User: The target is a response regulator from the Parcubacteria group, possibly just one domain of it. What site does this 71-residue minibinder cover?

Target: MAQDITILVVEDDPILKNLLGRTFSGTYHVFFASNGKEALAILKEHTPSIILLDIMMPDMDGFTFMEQVNTHPEIAEKHVPIMIVSNLGQQKDVEHAKELGAKEYLVKAEVSVEEIVAKIQEMLSTGQSTTGQPTSSADNGSVESAQPQSQDTAPMQSPEQSI

Starting binder: QRSLYRRSQFEFYFRLIRDLWLKSGGSEESREEIKDILEAIKDYREQNSGLSPEEWEYFNMLIAFLEKLLR

The predicted pose of the binder on its target:
């Protein structure tokens, strides 16, 4: 199950990409985008389980990237959860990211590898239930399994109700 | 603010490398992994003409750390 889970890392730093790939490759499939435009192109064709997003990137910063995700219907409908991993650590940056839809915010100066892994696991448990059921919030309580379940249901589980 | 950002980035590199090394326990596989990381860092430093003197020094510190692990 965990090996079927795909993480998209949006990060322009090739050293960090190398290190994160090595850190996660035993547990997840890891794909990389070096900038926001590349990430958007990937999201049009693929649906990763989680995005790990750096805010401080040249050209298109992470806030602008999230705005673009929110305004592209074919991407927004995928509801891919976003976790921020960034050097920016002020409360205003955290609040701004949450307003744009980020699920988690981790500050590089403060975070341990164990915390990153734990947050990914938390998001997979919550995001999988939400991401896989785009219609449950549609009004009709159609979704007994649609309530956040703590199943390890990444790509391996098929919802009983298709939407 | 930029100086703090650069230092936190390099500290994050150190944390990731330390985690990889400790999980492996110094095995032959981990020595190969450390060699691959060292090569990648050297290549990046040499190919990136935009590094500030401070960034260059941080890379030198990383390289020295990795070389010490391989001794």
């Amino acid at each position: 199950m965990a090996q079927d889970i795909t993480i998209l890392v949006v990060e322009d730093d090739p050293i960090l990409k190398n290190l994160l790939g090595r850190t996660f490759s035993g547990t997840y499939h890891v794909f990389f985008a070096s900038n926001g435009k590349e990430a958007l192109a990937i999201l049009k064709e693929h649906t990763p389980s989680i995005i790990l997003l750096d805010i401080m990137m040249p050209d298109m910063d992470g806030f602008t990237f999230m705005e673009q995700v929110n305004t592209h219907p074919e991407i927004a409908e995928k509801h891919v959860p976003i976790m921020i991993v960034s050097n920016l650590g002020q409360q205003k940056d955290v609040e701004h990211a949450k307003e744009l839809g980020a699920k988690e915010y981790l500050v590089k100066a403060e975070v341990s590898v164990e915390e990153i892994v734990a947050k990914i696991q938390e998001m997979l448990s919550t995001g999988q239930s939400t991401t896989g059921q785009p219609t449950s919030s549609a009004d009709n309580g159609s979704v007994e399994s649609a309530q956040p379940q703590s199943q390890d249901t990444a790509p391996m589980q098929s919802p009983e109700q298709s939407i | 603010q930029r100086s703090l950002y650069r230092r936190s980035q390099f500290e994050f590199y150190f944390r990731l490398i330390r985690d990889l090394w400790l999980k492996s326990g110094g095995s032959e596989e981990s020595r190969e992994e450390i060699k691959d990381i060292l090569e990648a860092i050297k290549d990046y430093r040499e190919q990136n003409s935009g590094l500030s003197p401070e960034e260059w020094e941080y890379f030198n510190m990383l390289i020295a750390f990795l070389e010490k692990l391989l001794r």

Expert: It covers a hydrophobic patch around target Ile15, Leu16, Leu19 and Val113, bordered by polar Asp13, Arg22, Asn87 and Lys108. The binder's first helix makes most contacts, supported by the second and third. All structures and binding effects here come from evaluating computer-built complexes, not from measurement. Each design is compared with the template, the best design so far.

User: What happens with tyrosine 5 to threonine and aspartate 19 to isoleucine?

Expert: Predicted binding is weaker. Both first-helix positions keep their target partners, Met56 and Asn87 for position 5 and Val113 for position 19. The binder shifts, but the contacts reveal no clear cause.

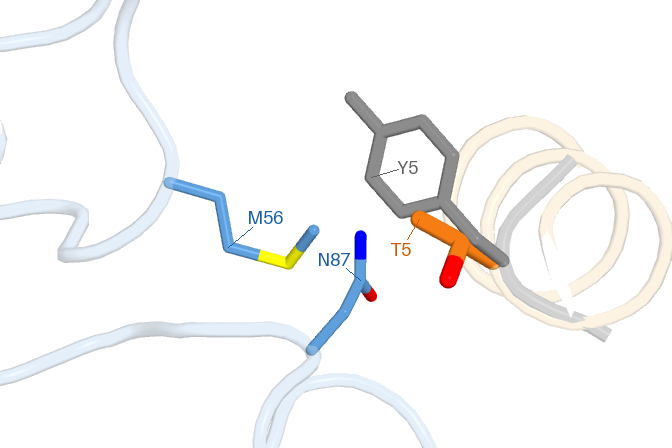
Tyrosine 5 to threonine beside target Met56 and Asn87, with the old side chain gray, the new orange and the target blue. Only one of the repeated predictions is pictured each time, with dashes for its possible hydrogen bonds; the discussion ignores those that don't recur across predictions.

User: And tyrosine 13 to isoleucine with lysine 23 to arginine?

Expert: The predicted effect is strongly negative. In the first helix, isoleucine keeps tyrosine's contacts with target Ile15, Leu16 and Leu19 but cannot hydrogen-bond to Asp13, a plausible cost. Binder Arg23 only grazes target Thr23.

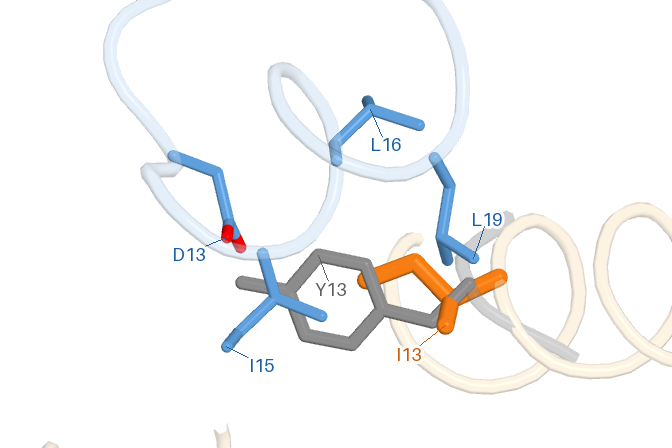
Tyrosine 13 to isoleucine among target Asp13, Ile15, Leu16 and Leu19.

User: What about lysine 23 to arginine with aspartate 36 to glutamate?

Expert: This pair is predicted to stabilize the complex, and both edits enter the template. Binder Lys23 has no steady partner, whereas arginine hydrogen-bonds to the backbone of target Thr23. On the second helix, the longer glutamate turns a marginal contact with target Arg22 into a salt bridge. Either edit could account for the gain.

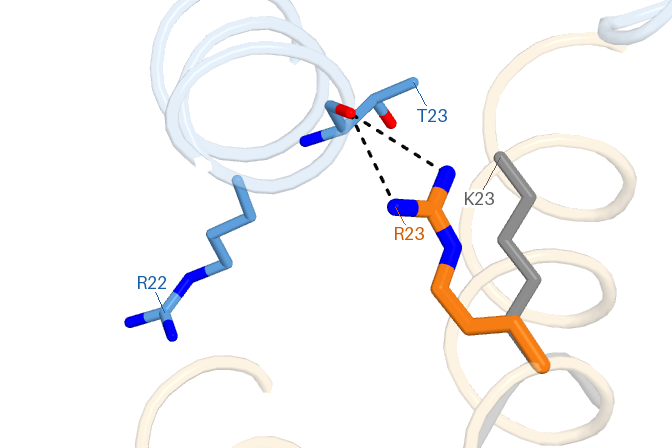
Lysine 23 to arginine near target Arg22 and Thr23.

User: Phenylalanine 14 to asparagine and arginine 15 to tryptophan?

Expert: Predicted binding is much weaker, and the binder cannot be placed reliably. In the template, binder Arg15 hydrogen-bonds to the backbone of target Lys108 and Val111, which tryptophan probably cannot reproduce. Binder Phe14 has no steady target contact but may support the fold.

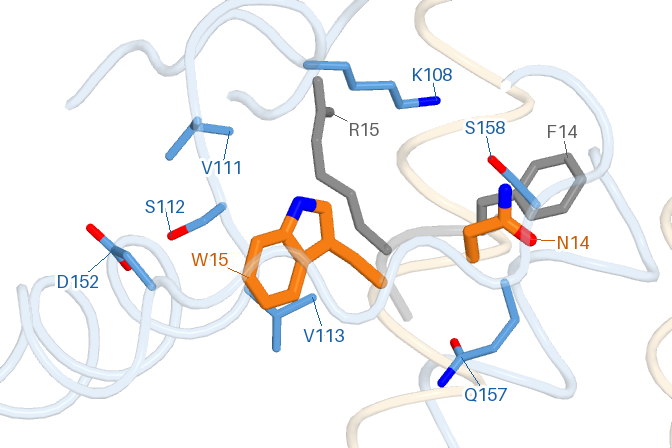
Arginine 15 to tryptophan and phenylalanine 14 to asparagine, with target Lys108 and Val111.

User: How do phenylalanine 14 to leucine and leucine 20 to phenylalanine fare?

Expert: The design is inferior by the score. Position 14 stays off the interface, position 20 loses its packing against target Arg22, and binder Arg23 loses its hydrogen bond. The ring may fit this part of the first helix poorly.

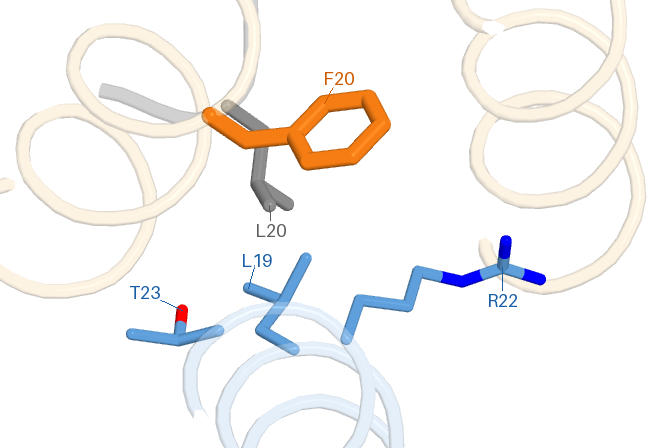
Leucine 20 to phenylalanine near target Leu19, Arg22 and Thr23.

User: Isoleucine 41 to tryptophan and phenylalanine 65 to isoleucine?

Expert: These are predicted to destabilize the complex greatly. Target Ile15 loses contact with both binder position 41, on the second helix, and Phe59, on the third. Tryptophan may be too bulky, while position 65, off the interface, could affect folding.

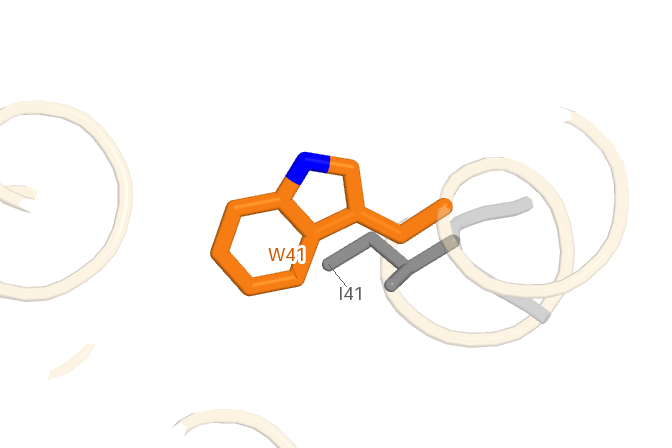
Isoleucine 41 to tryptophan, with no target residue near enough to draw.

User: What of isoleucine 41 to threonine and phenylalanine 65 to methionine?

Expert: The predicted effect is negative. Smaller and more polar, threonine only brushes target Ile15, probably covering it less well. Binder position 65 still has no steady target partner.

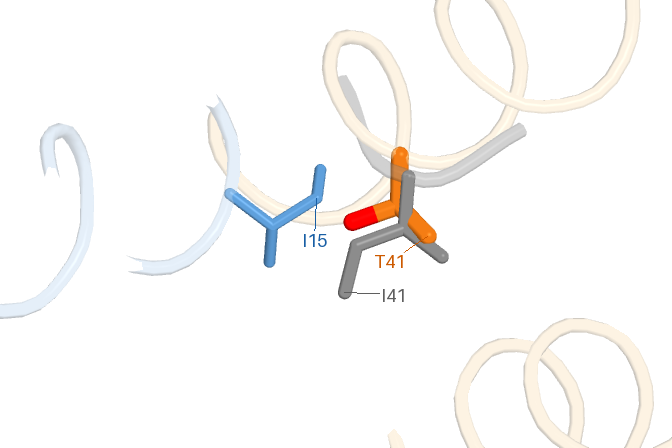
Isoleucine 41 to threonine beside target Ile15.

User: Tyrosine 13 to arginine with methionine 61 to alanine?

Expert: This design is far inferior by the score. Arginine forms a salt bridge with target Asp13 and retains the hydrophobic contacts, but binder Ser8 loses its packing against target Ala109, and binder Arg23 its hydrogen bond. Charge pairing may not replace an aromatic ring's fit, or trimming binder Met61, off the interface, may loosen the fold.

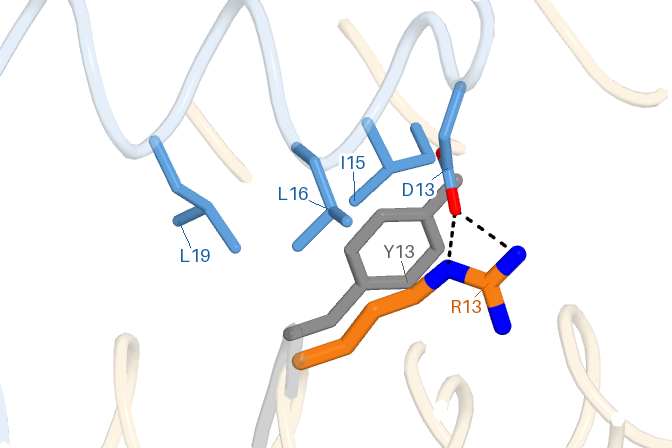
Tyrosine 13 to arginine among target Asp13, Ile15, Leu16 and Leu19.

User: And tyrosine 13 to glutamate, again with methionine 61 to alanine?

Expert: Predicted binding is far weaker. Glutamate puts a negative charge beside target Asp13, probably replacing a hydrogen bond with repulsion, and binder Phe59 leaves target Ile15. The alanine may contribute too.

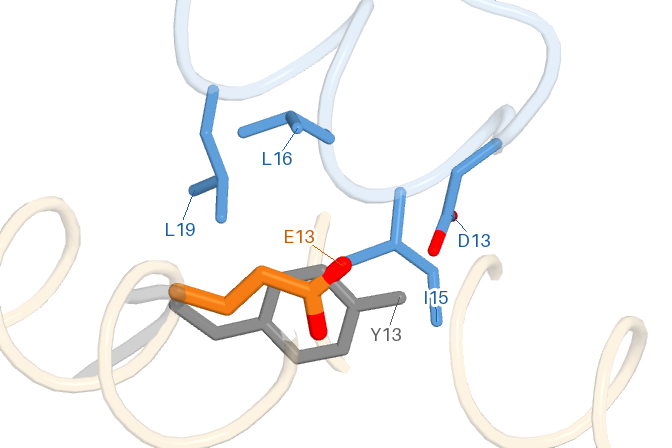
Tyrosine 13 to glutamate among target Asp13, Ile15, Leu16 and Leu19.

User: Leucine 16 to glutamate and phenylalanine 65 to tryptophan?

Expert: The predicted effect is strongly negative, with no dependable bound arrangement. The template's Leu16, on the first helix, nestles against target Leu19, Leu20 and Val113. Burying a charge there is probably costly, though the tryptophan's share is unknown.

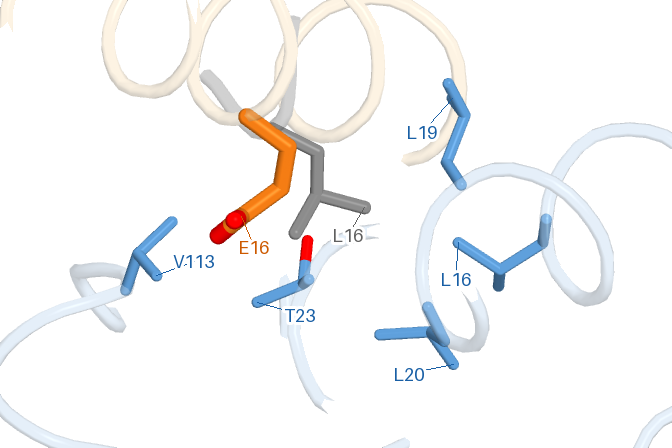
Leucine 16 to glutamate, overlaid on the template's pose, with target Leu19, Leu20 and Val113.

User: What about leucine 16 to glutamine with isoleucine 37 to leucine?

Expert: Predicted binding is much weaker, and placement is again uncertain. Even a neutral polar group may suit that greasy patch poorly. The second edit could also disturb packing against target Leu19 and Arg22.

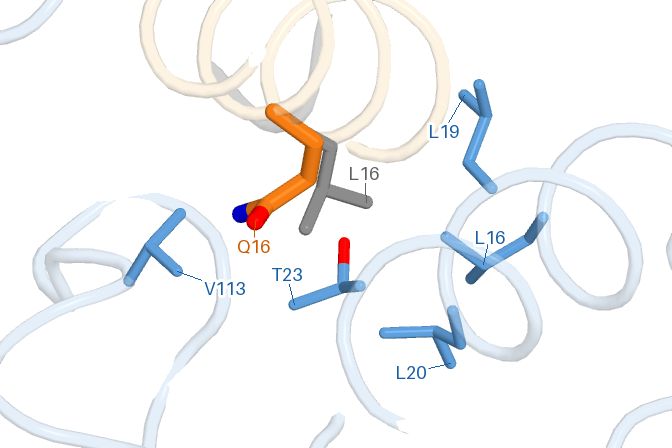
Leucine 16 to glutamine, overlaid on the template's pose, with target Leu19, Leu20 and Val113.

User: Arginine 15 to glycine and phenylalanine 65 to glutamate?

Expert: The pair is predicted to destabilize the complex severely. Glycine gives up the hydrogen bonds to target Lys108 and Val111 and merely skims Val113, while binder Phe59 loses target Ile15. Flexible glycine and the new charge might also unsettle the binder's helices.

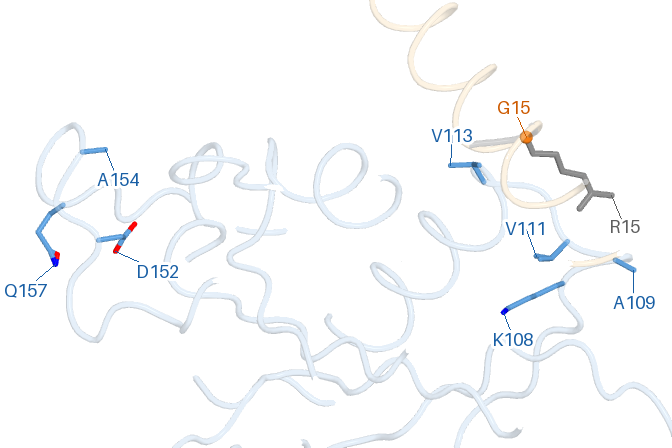
Arginine 15 to glycine near target Lys108, Val111 and Val113.

User: How about leucine 20 to valine and tyrosine 44 to tryptophan?

Expert: By the score, it is inferior. Tryptophan keeps the second helix's contacts with target Pro14 and Ile15, but the shorter valine scarcely reaches target Arg22, which may explain the decline. Binder Tyr5 also loses target Leu88.

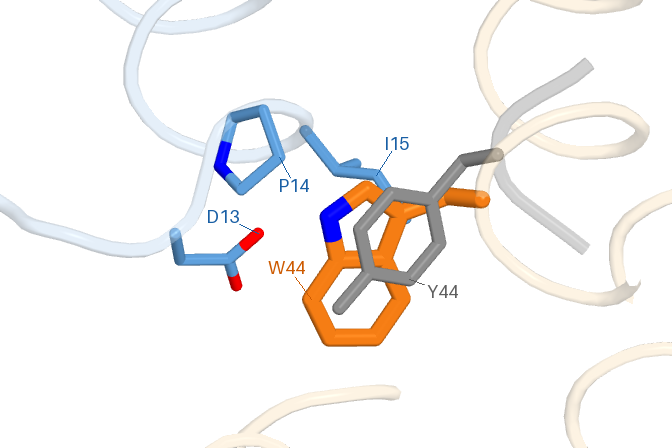
Tyrosine 44 to tryptophan beside target Asp13, Pro14 and Ile15.

User: Isoleucine 41 to proline with tyrosine 44 to phenylalanine?

Expert: The predicted effect is large and negative. Both positions lose their target contacts, and binder Glu36, Ile37 and Phe59 lose interactions with target Arg22, Leu19 and Ile15, respectively. Such widespread loss suggests that proline distorts the second helix.

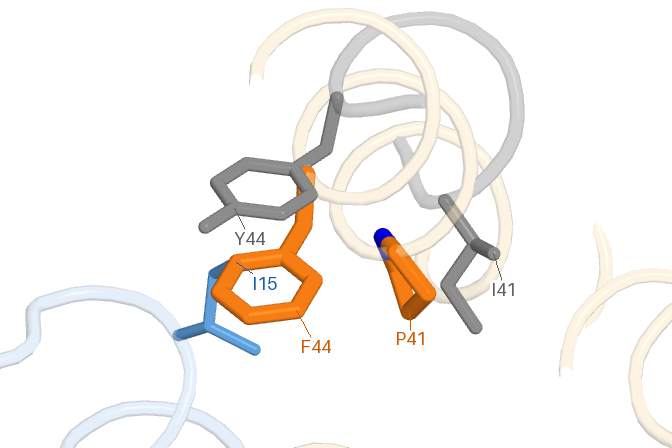
Tyrosine 44 to phenylalanine and isoleucine 41 to proline, with target Ile15.

User: Alanine 40 to phenylalanine and leucine 51 to phenylalanine?

Expert: Predicted binding is stronger, and both edits join the template. On the second helix, binder Ala40 hardly reaches target Asn18, whereas the ring lies against Pro14, Ile15 and Asn18. Covering that surface plausibly helps. Binder Phe51 sits in a loop without steady target contact, but its contribution cannot be separated.

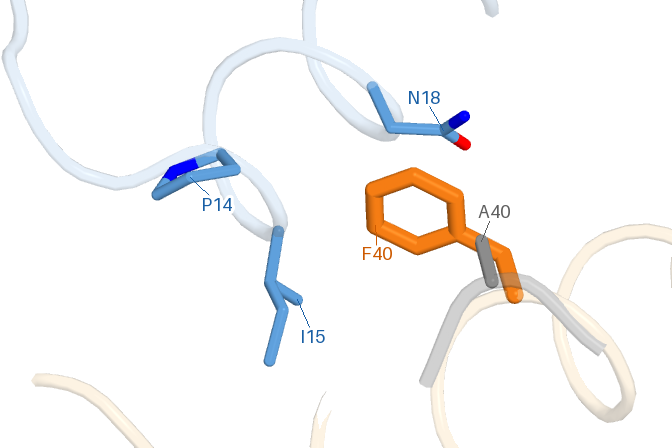
Alanine 40 to phenylalanine beside target Pro14, Ile15 and Asn18.

User: What do arginine 2 to lysine and isoleucine 37 to alanine do?

Expert: They are predicted to destabilize the complex. Position 2 stays off the interface, while alanine seems too small to maintain packing against target Leu19 and Arg22. The binder shifts, and its Glu33 no longer packs against that arginine.

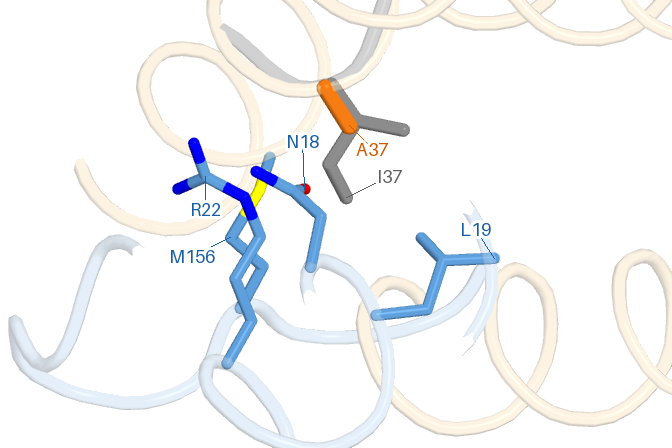
Isoleucine 37 to alanine near target Asn18, Leu19 and Arg22.

User: Serine 8 to glycine and glutamate 11 to isoleucine?

Expert: Predicted binding is about the same, so the template stays. Glycine loses serine's hydrogen bond to target Asn87 and most contact with Ala109. Isoleucine, a helical turn away, gains packing against target Ala109, perhaps compensating.

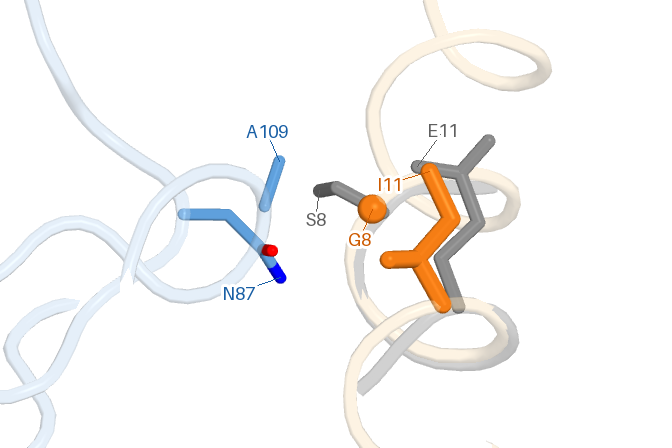
Serine 8 to glycine and glutamate 11 to isoleucine, with target Asn87 and Ala109.

User: And phenylalanine 12 to leucine with aspartate 19 to histidine?

Expert: The predicted effect is roughly neutral, and neither edit is kept. Leucine retains target Leu16 and Lys108 but loses Val85, Val111 and Ile116. Histidine still rests against target Val113. Binder Arg23 gains a hydrogen bond to the backbone of target Arg22, possibly offsetting the lost packing.

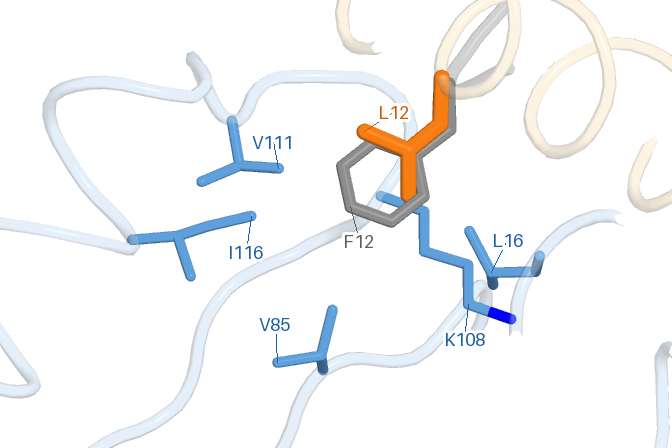
Phenylalanine 12 to leucine among target Leu16, Val85, Lys108, Val111 and Ile116.

User: Leucine 20 to isoleucine and phenylalanine 59 to leucine?

Expert: The design is comparable by the score, leaving the template unchanged. Isoleucine preserves packing against target Arg22, presumably because it matches leucine's size. Binder Leu59 only grazes target Ile15, with no evident net cost.

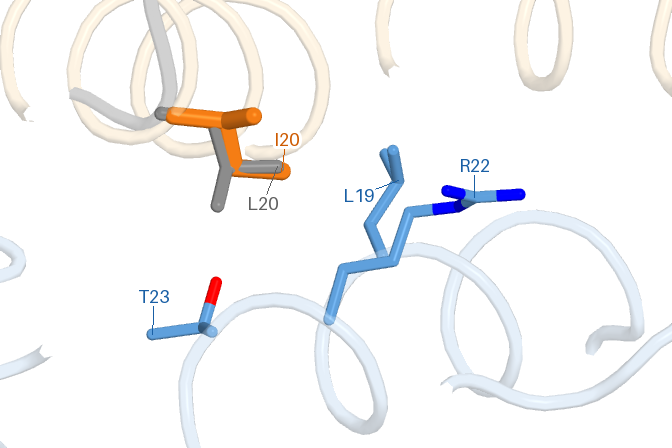
Leucine 20 to isoleucine near target Leu19, Arg22 and Thr23.

User: Which design is best overall?

Expert: It combines lysine 23 to arginine, aspartate 36 to glutamate, alanine 40 to phenylalanine and leucine 51 to phenylalanine. Its predicted binding is stronger than the starting binder's, and its interface is modelled with confidence.

Final binder: QRSLYRRSQFEFYFRLIRDLWLRSGGSEESREEIKEILEFIKDYREQNSGFSPEEWEYFNMLIAFLEKLLR

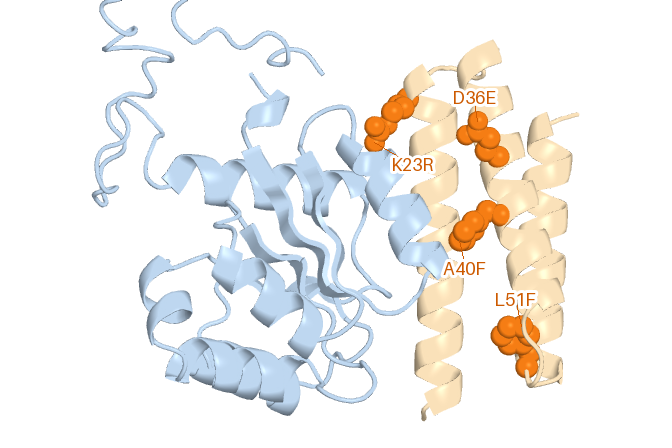
The final complex, with the target pale blue, the binder pale orange and side chains changed from the start as orange spheres.

User: What does this target want from a binder?

Expert: The predictions favor a hydrophobic center ringed by polar partners, though paired edits make individual preferences tentative. On the binder's first helix, they favor nonpolar Leu16 against target Leu19, Leu20 and Val113, and Tyr13 for both packing and a hydrogen bond to target Asp13. Binder Arg15 and Arg23 bond to the target's backbone, and position 20 suits leucine or isoleucine. Binder Gln9, never edited, links target Asp13, Asn87 and Lys108.

On the second helix, they favor Phe40, Ile41 and Tyr44 around target Ile15, Ile37 against target Leu19, and acidic Glu33 and Glu36 beside target Arg22. Binder positions 12 and 59 appear to accept phenylalanine or leucine.

They argue against polar residues at binder position 16, replacing Tyr13 or Arg15, shrinking Ile37, and tryptophan, threonine or proline at position 41. Even binder Phe14, Met61 and Phe65, off the interface, seem safer kept, since every design that changes them has weaker predicted binding.